# Designing a nanobody against a DUF296 domain-containing protein

The target is a DUF296 domain-containing protein from an Acidobacteriota bacterium, and the sequence shown may be one domain of it. The binding site lies mostly on its strands, with contributions from helix and loop residues.

Target sequence: MKSQTFPQHRDHLLVLNPNDEFFACLTEFAKKTGIEGARFAAIGAFESSTVAYWNRETRQYENMEVSEQVEVASLSGSIGRSGDDVKIHAHAVLDRRYGSAIGGHLVRGVVYPTLEIFVVDYGTRLTRRMDDKTGLWLLDL

Starting nanobody (VHH) sequence: QVQLQESGGGLVQAGGSLRLSCAASGSVTSNAIWTWYRQAPGKQREWVATMLNDGSTKYASSVEGRFTLSRDNAKNTVYLQMNSLKPEDTAVYYCNLIQNLEYYWGQGTQVTVSS

Predicted structure:
């Protein structure tokens, strides 16, 4: 187990508009605001999205395309850095029209009509480092 | 590990066409997703079009019917054919590649559509 304590934080709210893309917008916000370590949660809707499952045997993500409008029932994750690069790690549960849900690691999400993103900015860098054993960008505490 | 280079931008009159290219150097995986974004001066970067890893395409409503994505897997290159261009299409166009949850961006290519 590894841990880190944050003595203080700032809260931000982002509201995404139709045709905004989740990762592009959150990355741009993190760069402009100087966020180096944060957590977030979001609710809203996507018109088009992709989630993924990590297959450790192939060491690849298996994409699952969601080509229909969905409700974003759950979307949470963290913002960290690798050098100057913003690294966003997000998982989502997406509700389809007829009540079924699909979830996994969020790969992309195009918003319609809105997405509300609540960000807790720790004011401290969360470093992500490539782990050679897994090939994944893991938090380095 | 992957670098993207956009090309094909330029100045064109309204109603004209341009074809943008985005070439990847390095290893492109079979689960790669290619996306074009654009950013007009003073505005946020907006989604334009996505090619999913199965080859299917999605377009923003503002460009659907006018823009077409295609790809050449042998060259690790995607193309954005832009027809019936409008002054509102004036922007820097950015290529994005997503593979194994790594996000790669090109430096952009300027498209200017004069009225």
């Amino acid at each position: 187990m590894k841990s880190q304590t944050f003595p203080q934080h700032r809260d931000h709210l982002l509201v995404l508009n139709p045709n905004d893309e989740f990762f592009a917008c959150l990355t741009e916000f993190a760069k402009k605001t100087g966020i180096e370590g944060a957590r977030f949660a979001a609710i809203g809707a996507f018109e088009s999205s992709t989630v993924a499952y990590w297959n450790r045997e192939t060491r690849q993500y298996e994409n699952m395309e969601v080509s229909e409008q969905v409700e974003v029932a759950s979307l949470s994750g963290s913002i960290g850095r690798s050098g100057d690069d913003v690294k966003i790690h997000a998982h989502a549960v997406l509700d389809r029209r007829y009540g079924s849900a699909i979830g996994g690691h969020l790969v992309r999400g195009v918003v319609y009509p809105t997405l509300e993103i609540f960000v807790v900015d720790y004011g401290t860098r969360l470093t992500r480092r490539m782990d050679d054993k897994t090939g994944l960008w893991l938090l380095d505490l | 590990q992957v670098q993207l280079q956009e090309s094909g931008g330029g100045l064109v009159q309204a109603g004209g066409s341009l074809r943008l290219s985005c070439a990847a150097s390095g290893s492109v995986t079979s689960n790669a997703i290619w996306t074009w974004y654009r950013q007009a001066p003073g505005k946020q970067r907006e989604w334009v079009a996505t090619m999913l890893n199965d080859g299917s395409t999605k377009y923003a409503s503002s460009v659907e019917g006018r823009f077409t994505l295609s790809r050449d897997n042998a060259k690790n290159t995607v193309y954005l054919q832009m027809n019936s261009l409008k002054p509102e299409d004036t922007a820097v166009y950015y290529c994005n590649l997503i593979q194994n949850l790594e996000y790669y961006w090109g430096q952009g290519t300027q498209v200017t559509v004069s009225s």

Numbering runs sequentially along each chain and follows no antibody scheme. All structures and effects on binding are computed rather than measured.

At the start, the binder's CDR1 loop meets target Thr50, Tyr61 and Asn63, while CDR2 meets target Glu65, Ser67 and Arg108. CDR3 contacts target Phe23, Tyr61, His105, Val107 and Trp137, and the framework reaches target Asn19, Glu21, Ala24 and Val110. Each variant adds mutations to the template, meaning the best binder design so far.

## Variant 1: K58Y, N100D, Y103Q

What happens when K58Y in CDR2 joins N100D and Y103Q in CDR3?

Result: The variant greatly underperforms the template in silico and is dropped. In the template, binder Lys58 rests against target Ser67, while binder Asn100 and Tyr103 hydrogen-bond to the backbone of target Tyr61 and Val107, respectively. Aspartate lacks asparagine's side-chain hydrogen-bond donor, which may matter, but the variant cannot be placed reliably on the target.

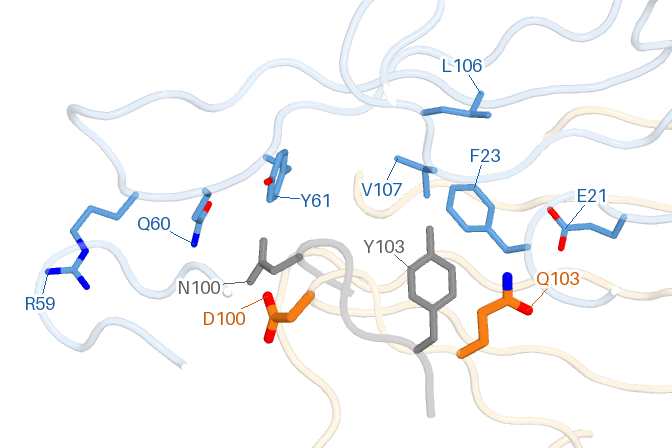
Y103Q and N100D near target Phe23, Tyr61 and Val107, with old side chains gray, new ones orange and target residues blue. Each close-up shows one of several predicted models, with close polar atoms joined by dashes; the text goes by what most predictions agree on, which may be fewer bonds.

## Variant 2: I98L, N100W

How does CDR3 respond to I98L and N100W?

Result: This is a far poorer predicted binder, so the template stays. Binder Ile98 originally lies against target Val107, and binder Asn100 against target Tyr61. Tryptophan may be too bulky to reproduce the amide's bond to the backbone, though there is no dependable model of the new contacts.

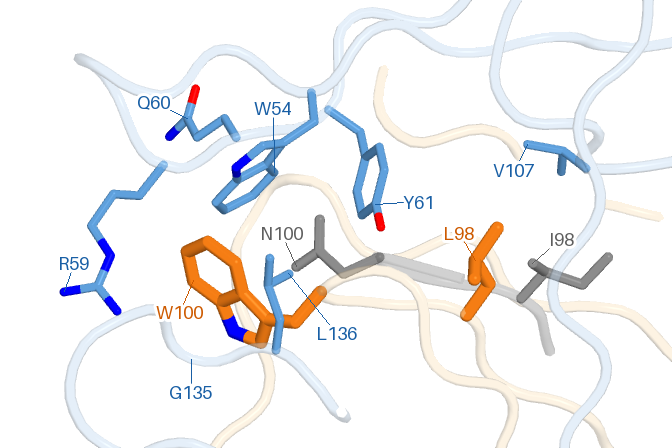
N100W and I98L near target Gln60, Tyr61 and Val107.

## Variant 3: I33V, I98V

What follows from shortening two isoleucines with I33V in CDR1 and I98V in CDR3?

Result: Predicted binding is about unchanged, and the template is kept. Binder Val33 gives up isoleucine's packing with target Thr50 and only grazes target Asn63 and Arg108. Binder Val98 still meets target Val107, and binder Lys58 gains a hydrogen bond to target Ser67. Smaller branched side chains appear tolerable at both positions.

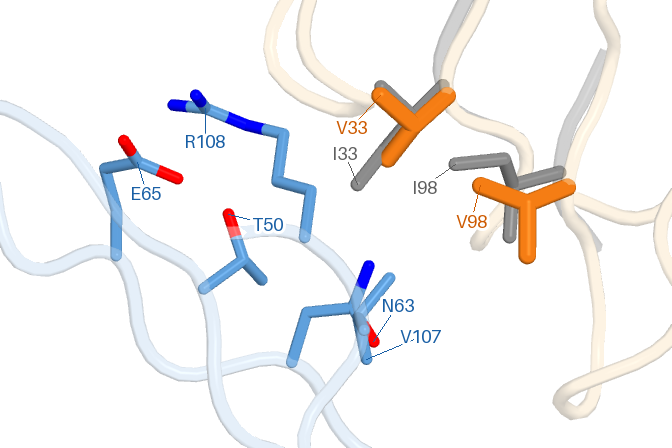
I33V and I98V beside target Thr50, Asn63, Val107 and Arg108.

## Variant 4: N100R, Y103D

What do the opposite charges of N100R and Y103D do in CDR3?

Result: They are expected to hurt badly and are discarded. The template's Asn100 and Tyr103 bond to the target backbone and lean on the rings of target Tyr61 and Phe23, respectively. A short aspartate probably cannot do either job of the tyrosine, but the variant's placement is too uncertain to tell.

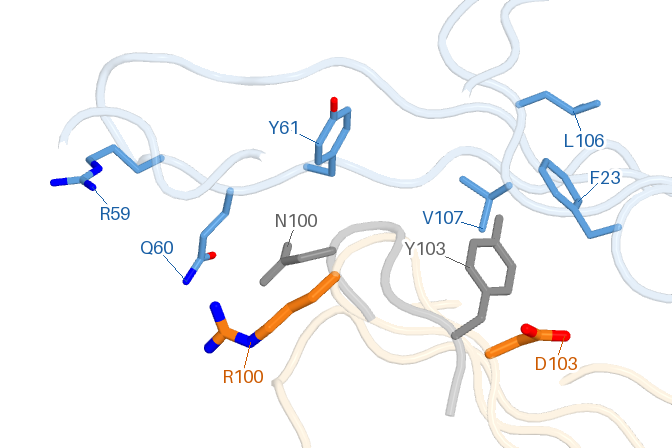
N100R and Y103D with target Phe23, Tyr61 and Val107.

## Variant 5: L52I, N100F

How do L52I in CDR2 and N100F in CDR3 fare?

Result: The pair underperforms by a wide margin in silico, leaving the template in place. Binder Leu52 originally touches target Glu65, and no trustworthy arrangement emerges for the variant. Phenylalanine's side chain cannot make the hydrogen bond from binder Asn100 to target Tyr61, a plausible contributor.

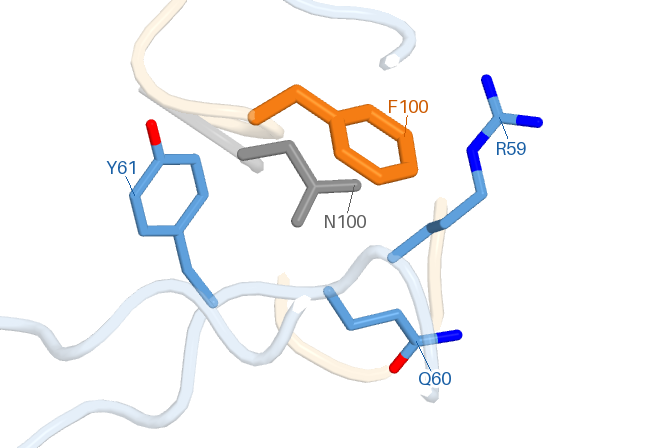
N100F beside target Arg59, Gln60 and Tyr61.

## Variant 6: L52H, L101S

What if two leucines turn polar through L52H in CDR2 and L101S in CDR3?

Result: A poorer predicted binder results, and it is set aside. In the template, binder Leu52 meets target Glu65, and binder Leu101 nestles among target Tyr61, His105 and Val107. Serine would probably leave that largely nonpolar patch underfilled, although the new contacts cannot be modelled with confidence.

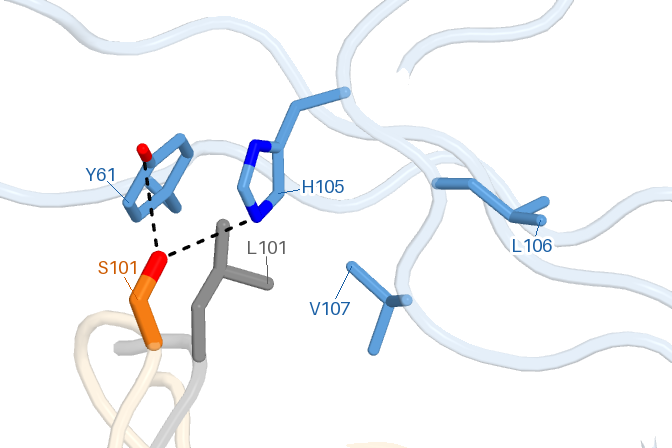
L101S with target Tyr61, His105 and Val107.

## Variant 7: N53S, Y103R

What is the effect of N53S in CDR2 with Y103R in CDR3?

Result: This variant outperforms the template in silico and replaces it. Binder Ser53, like asparagine before it, only brushes target Asn63 and Glu65. Binder Arg103 preserves tyrosine's contact with target Phe23 and its hydrogen bond to the backbone of target Val107, as suits a long side chain tipped with donors. These unchanged contacts do not explain the gain.

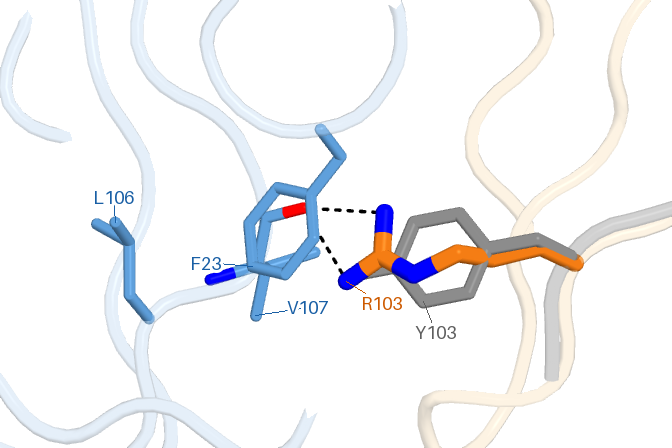
Y103R beside target Phe23, Leu106 and Val107.

## Variant 8: T50V, L101I

How do T50V in CDR2 and L101I in CDR3 affect the design?

Result: Together they are expected to help, and both enter the template. Binder Val50 touches target Arg108 more lightly than threonine does, and binder Ile101 keeps target Tyr61 and His105 but loses Val107. Binder Tyr37 also loses its contacts with target Glu21, and binder Asn100 its packing with target Tyr61. Meanwhile, binder Ser53 gains a hydrogen bond to target Glu65, so a better-seated CDR2 may outweigh the losses.

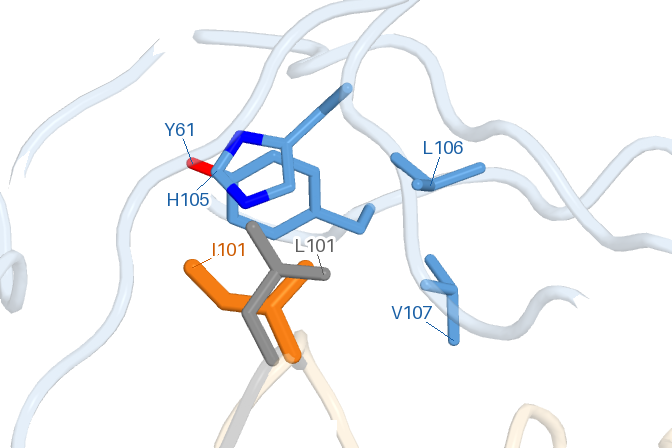
L101I among target Tyr61, His105 and Val107.

## Variant 9: N31M, I33N, R103F

What comes of N31M and I33N in CDR1 plus R103F in CDR3?

Result: The variant is a much poorer predicted binder and is not kept. Its position on the target is unresolved. Methionine and phenylalanine cannot supply the side-chain hydrogen bonds that binder Asn31 and Arg103 make to the backbone of target Tyr61 and Val107. I33N also replaces a nonpolar partner of target Thr50. Any of these could contribute.

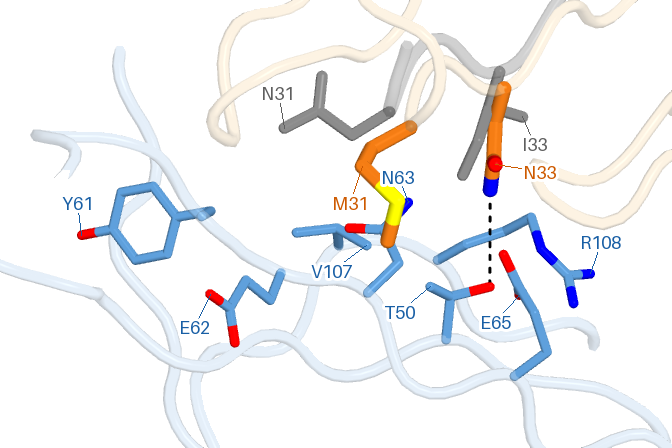
N31M and I33N near target Thr50, Tyr61 and Asn63.

## Variant 10: N31K, I33F, L52V

How does the interface take N31K and I33F in CDR1 with L52V in CDR2?

Result: In silico the combination underperforms severely, so the template stands. Binder Lys31 merely skims target Asn63, losing asparagine's hydrogen bonds with target Tyr61 and Asn63. Binder Phe33 extends beyond target Thr50 to Asn63 and Glu65, while binder Val52 keeps target Glu65 but loses Arg108. The ring's added contact apparently cannot make up for the losses.

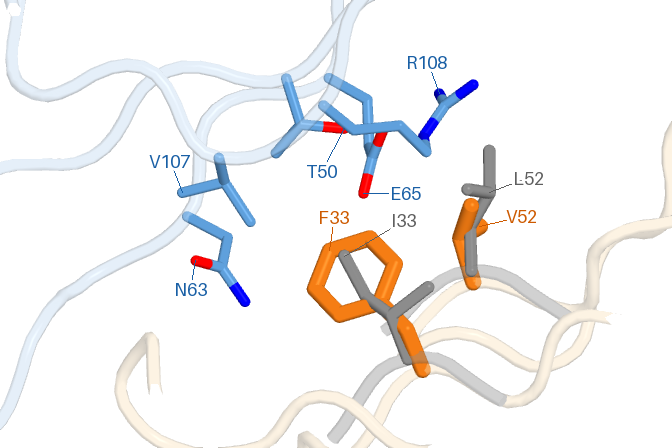
I33F and L52V with target Thr50, Asn63, Glu65 and Arg108.

## Variant 11: V50D, N100L, R103I

What happens with V50D in CDR2 alongside N100L and R103I in CDR3?

Result: These mutations are expected to hurt greatly, and none is retained. No reliable complex emerges. Leucine and isoleucine cannot reproduce the side-chain bonds from binder Asn100 and Arg103 to the target backbone. Binder Val50 lies near target Arg108, but any attraction an aspartate adds there seems insufficient.

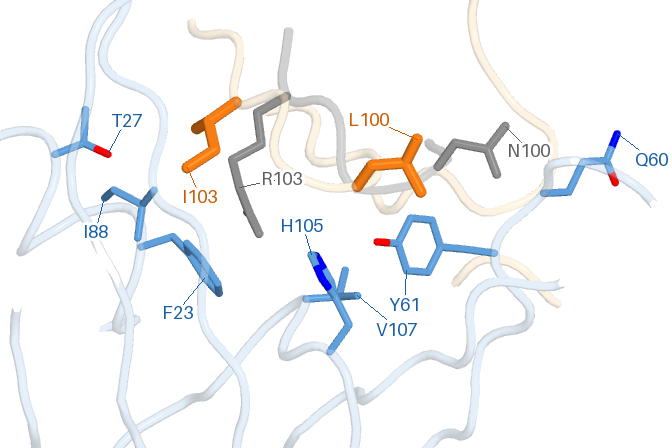
R103I and N100L near target Phe23, Gln60, Tyr61 and Val107.

## Variant 12: L52F, I101L

What does L52F in CDR2 do when paired with the CDR3 reversion I101L?

Result: The variant underperforms in silico, and the template is unchanged. Binder Phe52 meets target Glu65 and Arg108 just as leucine does, and binder Leu101 regains target Val107. Framework contacts shift and binder Ile33 reaches target Arg108, but binder Ser53 loses hydrogen bonds to target Asn63 and Glu65. Those bonds may matter more than the extra packing.

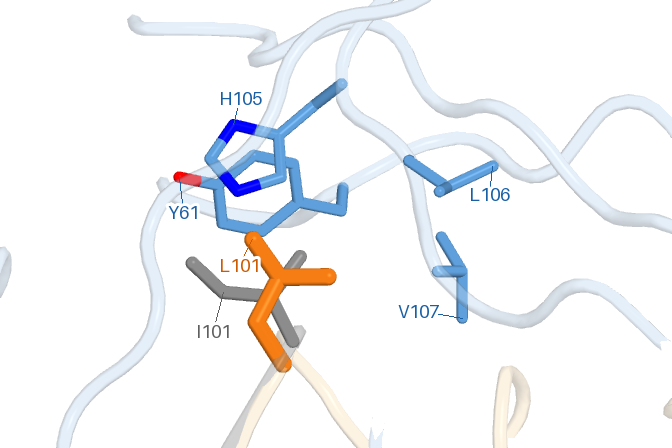
I101L beside target Tyr61, His105 and Val107.

## Variant 13: I33F, I98L, I101L

How does I33F in CDR1 combine with I98L and I101L in CDR3?

Result: It makes a far poorer predicted binder, which is dropped. Binder Phe33 keeps target Thr50 and adds Asn63, Val107 and Arg108. Binder Leu98 retains target Val107, and binder Leu101 regains it. Binder Gln39 gains a hydrogen bond to target Glu28, while binder Ser53 loses one to target Glu65. As in variant 10, the large ring may disturb neighboring polar contacts.

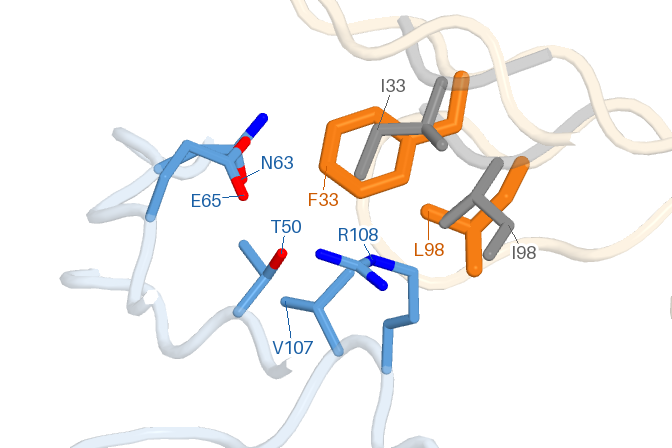
I33F and I98L with target Thr50, Asn63, Val107 and Arg108.

## Variant 14: S53N, R103Y

What if S53N in CDR2 and R103Y in CDR3 restore the starting residues?

Result: The reversal is expected to hurt substantially and is not adopted. Binder Tyr103 matches arginine's contacts with target Phe23 and Val107. Binder Asn53, however, loses serine's hydrogen bonds to target Asn63 and Glu65, and binder Asn100 stops packing against target Gln60. This suggests that compact serine fits better, although neither mutation is tested alone.

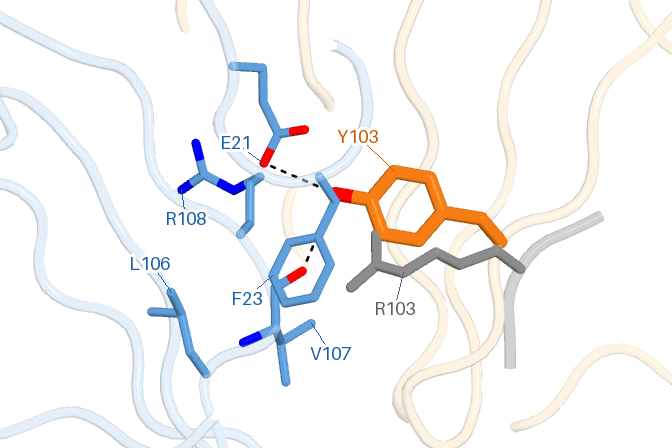
R103Y near target Phe23, Val107 and Arg108.

## Variant 15: T29F, I98V, N100Q

What do T29F in CDR1 and I98V with N100Q in CDR3 produce?

Result: They give a better predicted binder, which becomes the template. Binder Phe29 rests on target Gln60, which threonine hardly reaches, while binder Val98 eases away from target Val107. Binder Gln100 keeps the contact with target Gln60 and the bond to the backbone of target Tyr61, and now packs against Tyr61 too. Binder Ser53 adds packing with target Glu65. Broader contact with the amide preserved may explain the joint gain.

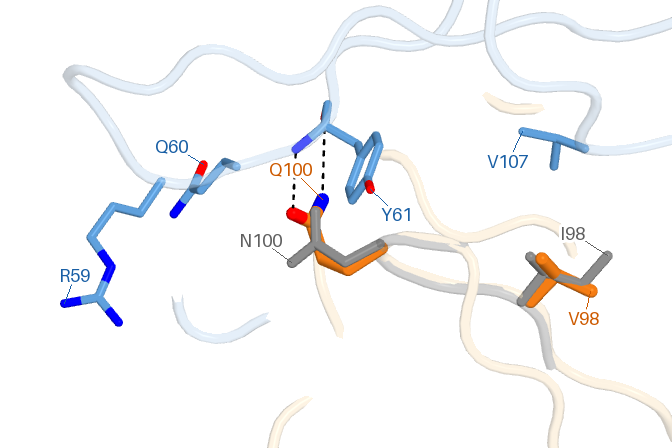
N100Q and I98V beside target Gln60, Tyr61 and Val107.

## Variant 16: F29I, S53D, Q100L

How do F29I, S53D and Q100L, one in each CDR, play out?

Result: The variant underperforms heavily in silico, so the template remains. Binder Ile29 loses target Gln60 and finds no stable partner. Binder Asp53 holds target Asn63 but loses Glu65, possibly through charge repulsion. Binder Leu100 only grazes target Arg59, Gln60 and Tyr61, with no bond to the backbone. Added framework packing with target Glu21 and Ala24 apparently fails to compensate.

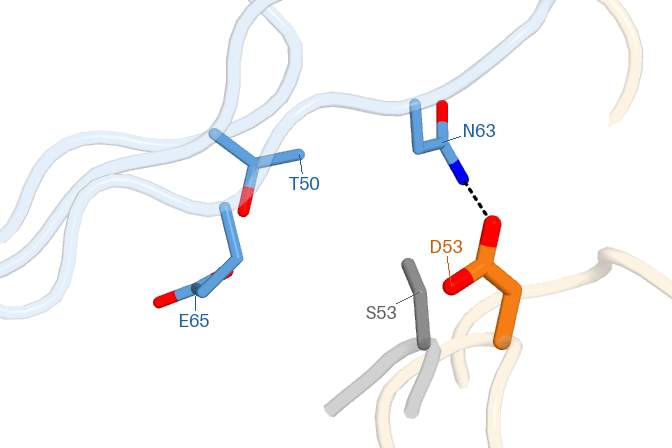
S53D with target Thr50, Asn63 and Glu65.

## The final design

Variant 15 is the overall best and a far better predicted binder than the start, with a confidently modelled interface. It carries T29F, T50V, N53S, I98V, N100Q, L101I and Y103R.

Final sequence: QVQLQESGGGLVQAGGSLRLSCAASGSVFSNAIWTWYRQAPGKQREWVAVMLSDGSTKYASSVEGRFTLSRDNAKNTVYLQMNSLKPEDTAVYYCNLVQQIERYWGQGTQVTVSS

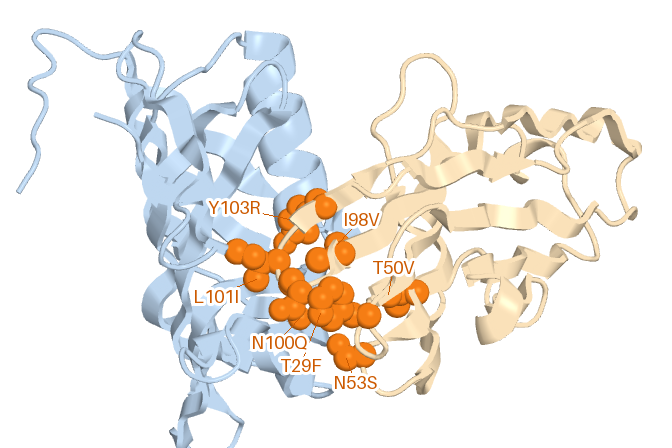
The whole final complex, with the target pale blue, the binder pale orange and side chains that differ from the start as orange spheres.

## What this target wants from a binder

Because mutations always come in groups, preferences at single positions are inferences. The predictions favor binder side chains that donate hydrogen bonds to the target backbone: Asn31 and an amide such as Gln100 for target Tyr61, and the long Arg103 for target Val107 beside Phe23. They also favor small, neutral Ser53 in the binder, facing target Asn63 and Glu65.

Around these bonds, the predictions favor moderately sized nonpolar side chains: binder Ile33 on target Thr50, binder Leu52 on target Glu65 and Arg108, binder Ile101 on target Tyr61 and His105, and valine or isoleucine at binder position 98. There is room for binder Phe29 at target Gln60. Binder Tyr37, Trp47 and Glu102 also contact the target, the last through a salt bridge to target Lys87, but alternatives there are untested.

The predictions disfavor designs with charged or hydrophobic residues at binder position 100, phenylalanine at 33, aspartate at 53, or short or purely nonpolar side chains at 103. Extra packing tends to be a poor trade when it costs the loops their hydrogen bonds to the target.